Client: This site mixes exposed hydrophobic side chains with charges of both signs, spread over a helix and loops. How does a binder cover the greasy parts while accommodating the charges?

The target is a helix-turn-helix domain-containing protein from Alphaproteobacteria: MKRPKYYTANEVAEIFNRDPHTIRDWINHGCPTPHGLVKLQAAKLGKAWTIKDEWLAVFELRVRPETGRPELDLE

The starting design is a 77-residue minibinder: SEIPDEVYYMFVYIYERLRLDRFYDIDQVRDALSSLNAIDPDPDEYSPADKREARRILRKLKQRLRRKLRELRLAAQ

Here is the predicted structure of the unmutated complex.
Amino acid sequence: MKRPKYYTANEVAEIFNRDPHTIRDWINHGCPTPHGLVKLQAAKLGKAWTIKDEWLAVFELRVRPETGRPELDLE
Amino acid sequence: SEIPDEVYYMFVYIYERLRLDRFYDIDQVRDALSSLNAIDPDPDEYSPADKREARRILRKLKQRLRRKLRELRLAAQ
Repeated sequence: MKRPKYYTANEVAEIFNRDPHTIRDWINHGCPTPHGLVKLQAAKLGKAWTIKDEWLAVFELRVRPETGRPELDLE
Repeated sequence: SEIPDEVYYMFVYIYERLRLDRFYDIDQVRDALSSLNAIDPDPDEYSPADKREARRILRKLKQRLRRKLRELRLAAQ
């Protein structure tokens, strides 16, 4: 399935079934995790927030409740 | 010591996307290469071992992305 290259804050909110204000809080202040606050990376184009797909994906990985890092098998 | 999370989870994202064959067009692969190229390979705060590991991962991921890019370009002909 092909994912969009960019999302608006409203589109991210729809994906996560959250209020758009929550997404803006993640951008401006961060999402709490056991390891501290993790901000959602975004760029402001005009008056709207734009989130690259990879920034969203990395954010999701960082806020997941997991112990230890995934191992990369690059051999 | 370890590679910072922000950098490491970008590696994880690209690795998993390659492994699951979820790069579908040339622009997506180019964007991933651009993101890797923006990562500083030699930050002062890394230990020598962490620098070597980050460079190894970067090299390996870029090689796989370049191979995927060639595949997508051939398929578009």

Consultant: None of these binders has been made or assayed, so the structures and binding effects are all predictions. Initially, the binder's first helix lies against target Val58, Leu61 and the loop from Arg69 to Leu74. Its second helix meets target Lys5 and Glu54, and its third covers target Leu72 and Leu74.

Client: What do the binder mutations I3Y and S35H do?

Consultant: They give a far poorer predicted binder. Originally, the backbone of binder loop residue Ile3 hydrogen-bonds to target Arg69, and second-helix Ser35 to target Glu54. The variant cannot be placed reliably, so trouble fitting the rings is only a guess.

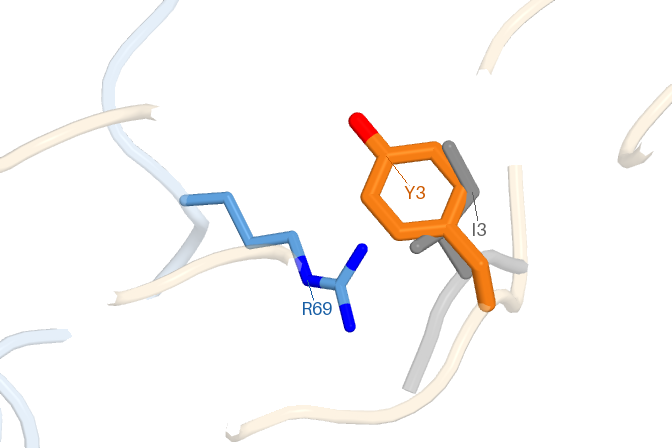
I3Y is overlaid near target Arg69, with the old side chain gray, the new one orange and target residues blue. Only one of the repeated predictions is pictured each time, with dashes for its possible hydrogen bonds; the text follows the consensus of the predictions, so the two can differ.

Client: And E2R, R19G and D31S on the starting design?

Consultant: That is a poorer predicted binder, with no dependable pose. It removes the acids that pair with target Arg69 and Lys5. Binder Arg19 has no steady target contact, but glycine there may destabilize the first helix.

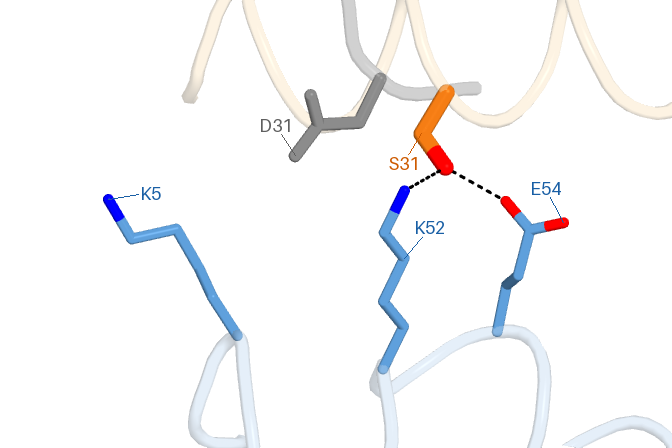
D31S is shown with target Lys5, Lys52 and Glu54.

Client: How about P4W with L61F?

Consultant: The result is a much poorer predicted binder. Binder loop residue Pro4 only grazes target Arg69, as third-helix Leu61 does target Leu74. Such light contacts don't explain the loss, and the new arrangement is uncertain.

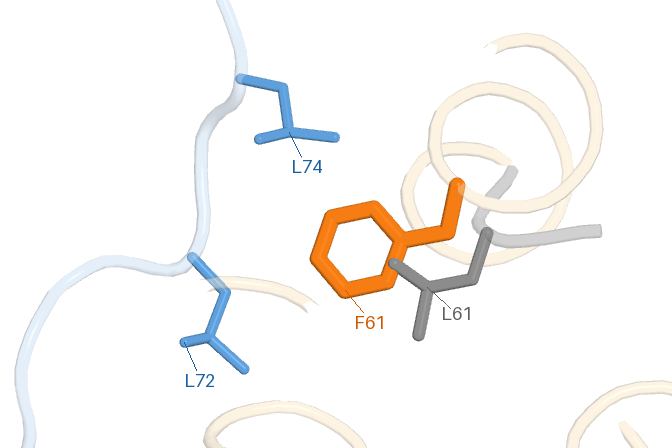
L61F appears beside target Leu72 and Leu74.

Client: What about I3Q and Y24H?

Consultant: This design is a far poorer predicted binder. Both are binder loop positions, with Ile3 meeting target Arg69 and Tyr24 resting against target Lys2. More polar replacements might unsettle those loops, but there is no trustworthy pose to check.

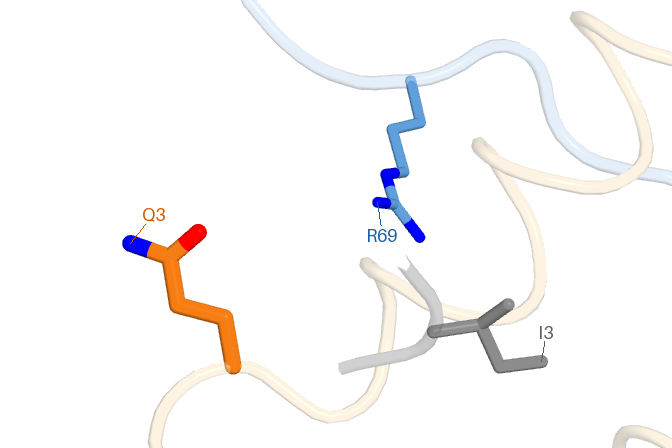
I3Q is overlaid on the earlier pose by target Arg69.

Client: What happens with Q28D and D31S?

Consultant: They make a better predicted binder, now the best design so far. In the second helix, Gln28 hardly reaches target Lys2, whereas Asp28 forms a salt bridge with target Lys5, as binder Asp25 now does too. Position 31 trades its own bridge to that lysine for hydrogen bonds to target Lys52 and Glu54. A neutral hydroxyl plausibly suits this mixed-charge spot, though neither mutation is isolated.

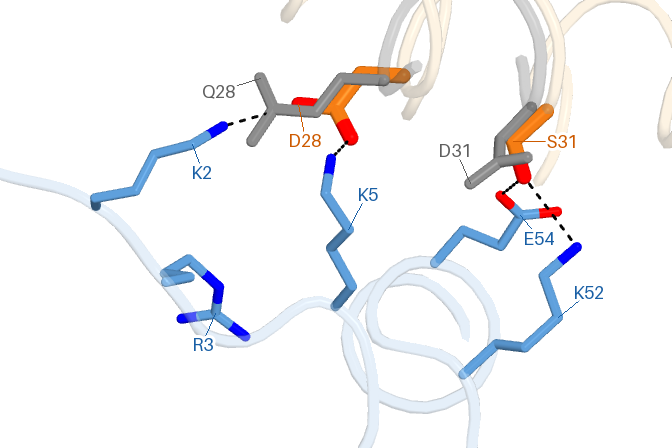
Q28D and D31S are shown with target Lys2, Lys5, Lys52 and Glu54.

Client: Building on that, F11M and Y15H?

Consultant: A poorer predicted binder results. In the first helix, either residue at 11 only brushes target Leu72. His15 keeps the tyrosine's hydrogen bond to the target Asp73 backbone but stops packing against that residue. Binder Arg64 also loses hold of target Asp73 and Leu74, so a looser grip on this loop may be responsible.

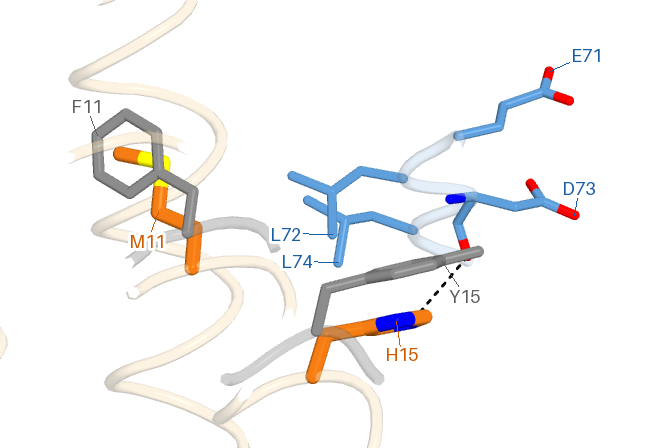
F11M and Y15H appear with target Leu72, Asp73 and Leu74.

Client: And E2L, I3L and S31Y?

Consultant: Together they yield a far poorer predicted binder, without a credible pose. Leucine cannot replace binder Glu2's salt bridge to target Arg69, and tyrosine may be too large where serine meets target Lys52 and Glu54.

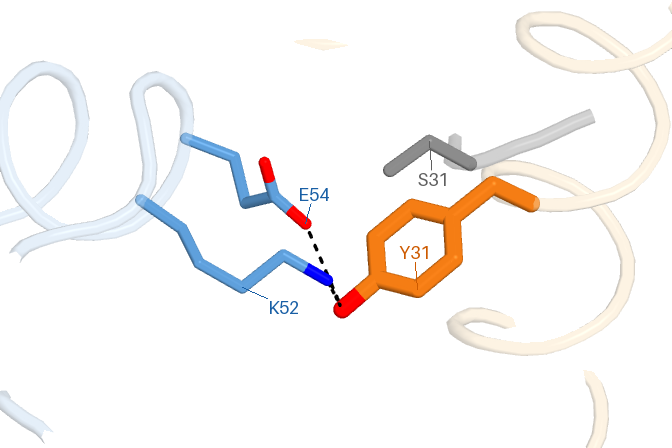
S31Y is drawn with target Lys52 and Glu54.

Client: How does V12Y with Y15H fare?

Consultant: It is a much poorer predicted binder. Binder Val12 lies against target Pro70, and binder Tyr15 against target Leu72 through Leu74. Changing adjacent helical turns together may disturb that fit, but the new contacts are unresolved and neither mutation can be blamed alone.

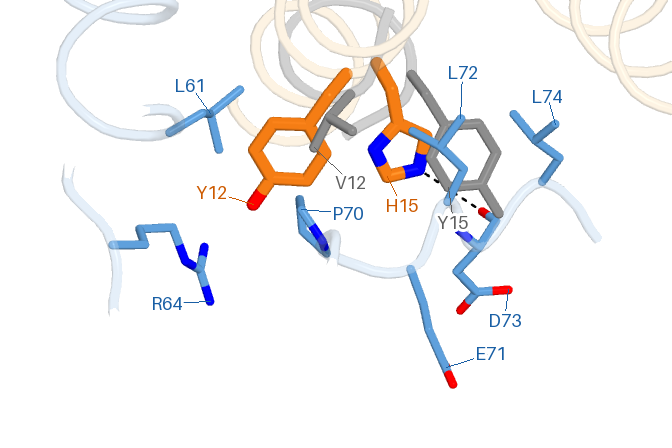
V12Y and Y15H appear with target Leu61 and Pro70 through Leu74.

Client: What if Y15H comes with E2Q?

Consultant: That is a comparable predicted binder, and neither mutation is kept. Binder Gln2 still rests on target Arg69, without the salt bridge, and binder His15 retains the bond to the target Asp73 backbone. New hydrogen bonds from binder Tyr13 to target Arg3 and Asp53 may offset the losses.

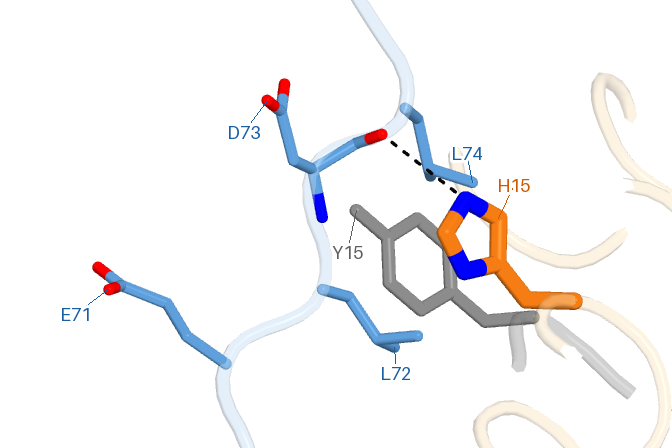
Y15H is shown beside target Glu71 through Leu74.

Client: What do E2R, P4S and M10R give?

Consultant: A better predicted binder, which becomes the best design so far. The mutated residues don't explain it. Binder Arg2 puts a like charge beside target Arg69, which Ser4, like proline, scarcely touches. First-helix Arg10 only skims target Glu54 and Val58, where methionine packs. The benefit may lie elsewhere, as binder Val12 regains target Leu61 and binder Tyr13 hydrogen-bonds to target Asp53.

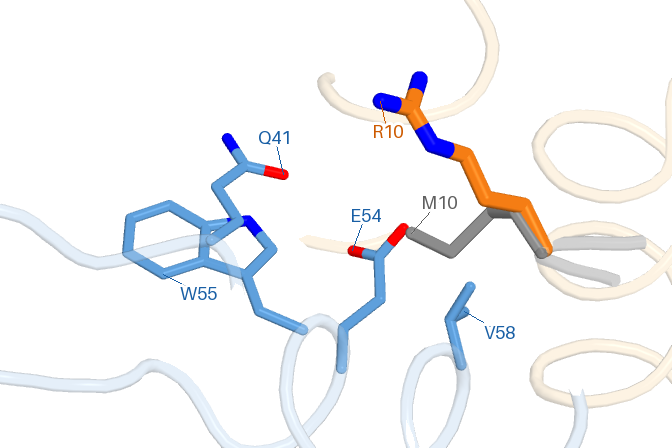
M10R is drawn with target Gln41, Glu54, Trp55 and Val58.

Client: From there, S4P, Y8R and Y9E?

Consultant: The design becomes a far poorer predicted binder, with no reliable placement. Binder Tyr8 packs against target Arg69 and Leu72, and binder Tyr9 against target Leu61 and Arg62. Charged replacements probably cover those leucines less well than the first helix's rings.

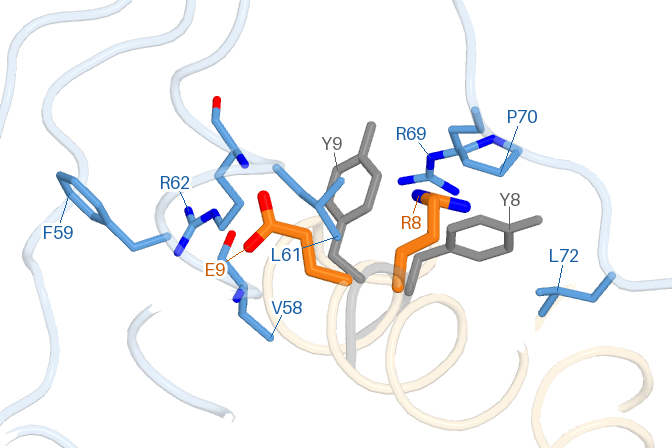
Y8R and Y9E are overlaid near target Leu61, Arg62, Arg69 and Leu72.

Client: How about R2Q, R10M and R64F?

Consultant: These produce a much poorer predicted binder. Binder Arg2 adjoins target Arg69 and binder Arg10 makes only glancing contacts, while third-helix Arg64 lies on target Leu74 and bonds to the target Asp73 backbone. Phenylalanine cannot donate that bond, but without a convincing pose the cause stays open.

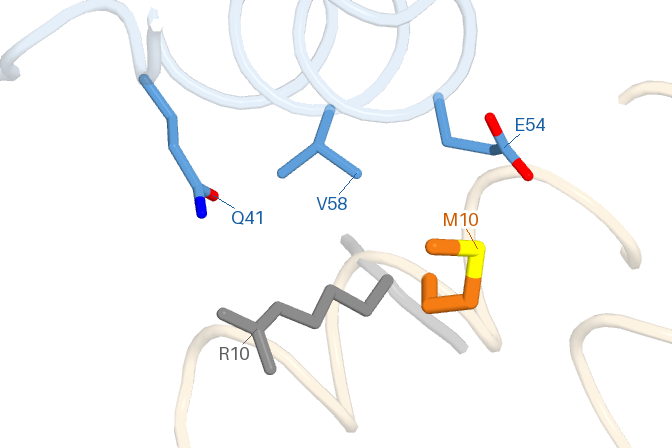
R10M appears with target Gln41, Glu54 and Val58.

Client: And E6W with Y8N?

Consultant: That pair makes a far poorer predicted binder, of uncertain orientation. Binder Glu6 only grazes target Val58 and Arg62, whereas binder Tyr8 packs along the target loop and bonds to its Pro70 backbone. Losing the ring seems a likely cause, though tryptophan's bulk may contribute.

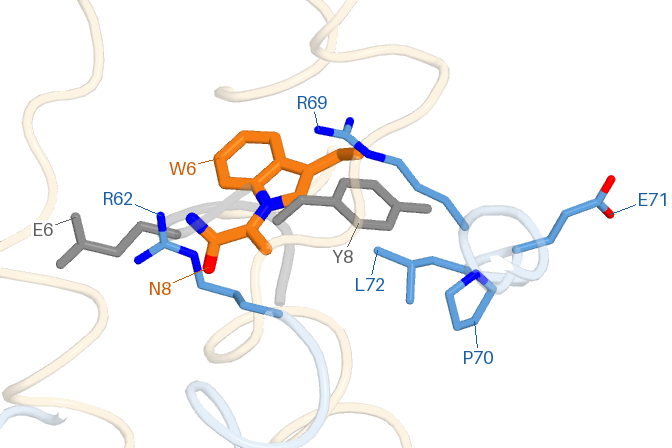
E6W and Y8N are overlaid near target Arg62, Arg69, Pro70 and Leu72.

Client: What about E6R and R56W?

Consultant: It is a far poorer predicted binder. Position 6 remains peripheral, while third-helix Trp56 packs against target Leu74 and Glu75, which the arginine hardly reaches. Binder Val12 loses target Leu61, but the contacts don't readily explain so large a drop.

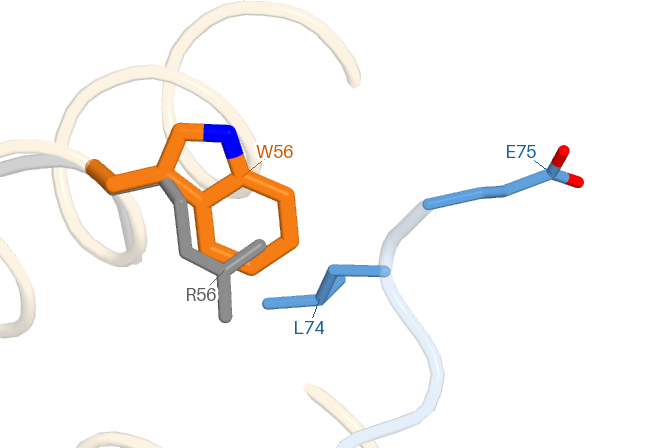
R56W is shown with target Leu74 and Glu75.

Client: How do I14F and K60R fare?

Consultant: They leave a much poorer predicted binder that cannot be positioned confidently. Binder Ile14 has no steady target contact, so phenylalanine might disrupt the binder's own packing. Third-helix Lys60 lies against target Leu74, where arginine may fit differently despite its matching charge.

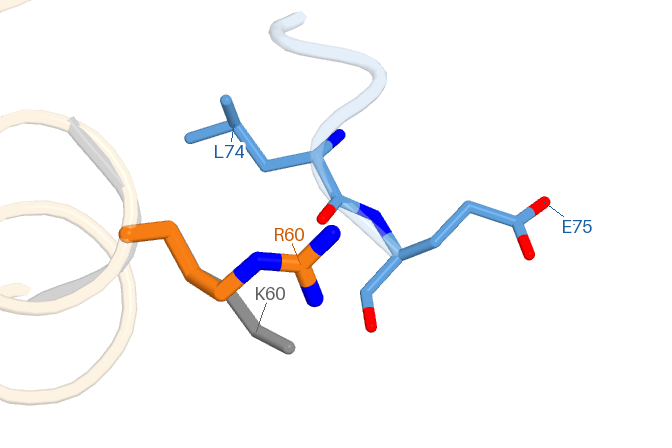
K60R is overlaid beside target Leu74 and Glu75.

Client: And R10M with V12Y?

Consultant: This is a better predicted binder and the new best design so far. Binder Met10 again packs against target Glu54 and Val58. Binder Tyr12 keeps valine's contacts with target Leu61 and Pro70 and extends to Leu72, while binder Arg17 gains a salt bridge to target Asp53. Fuller hydrophobic coverage may outweigh the hydrogen bonds lost elsewhere. Both mutations also occur in poorer designs, so context evidently matters.

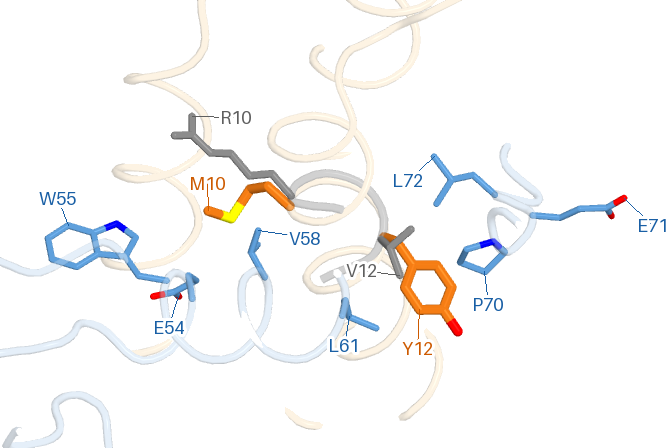
R10M and V12Y appear with target Glu54, Val58, Leu61, Pro70 and Leu72.

Client: What do Y8F and Y15F do to that?

Consultant: They give a roughly equivalent predicted binder, so the tyrosines stay. Hydrogen bonds to the target backbone at Pro70 and Asp73 vanish, but both rings keep their packing, suggesting that the rings matter more than the hydroxyls.

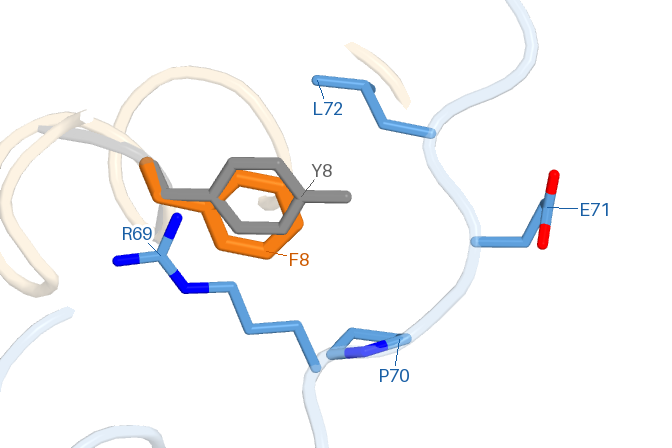
Y8F is drawn with target Arg69 through Leu72.

Client: Which design is best overall?

Consultant: The one carrying E2R, P4S, V12Y, Q28D and D31S, a far better predicted binder than the start, with a confidently modelled interface: SRISDEVYYMFYYIYERLRLDRFYDIDDVRSALSSLNAIDPDPDEYSPADKREARRILRKLKQRLRRKLRELRLAAQ

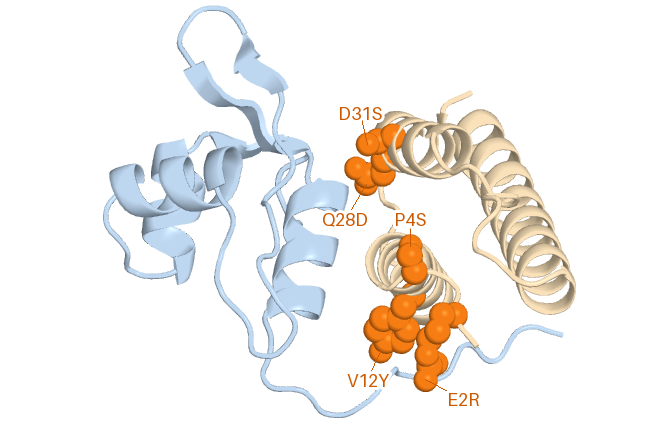
The whole complex shows the target in pale blue and the binder in pale orange, with side chains that differ from the start as orange spheres.

Client: So what does this target want from a binder?

Consultant: The predictions favor an aromatic first-helix face, with rings at 8, 9, 12, 13 and 15 and methionine at 10, covering the target helix around Val58 and Leu61 and its loop from Arg69 to Leu74. Binder Ile57, Lys60, Leu61 and Arg64 add hydrocarbon surface around target Leu74.

For the polar patch, they favor acids at binder positions 25 and 28 facing target Lys5, and a small hydrogen-bonding residue at 31 near target Lys52 and Glu54. Binder Asp5 pairs with target Arg69, and binder Arg17 with target Asp53 and Glu54.

They argue against replacing the rings at binder positions 8 and 9 with charged or small polar residues, changing Ile3, or adding bulk at 31 and along the third helix. Those cautions are tentative, because each comes from mutations made in combination.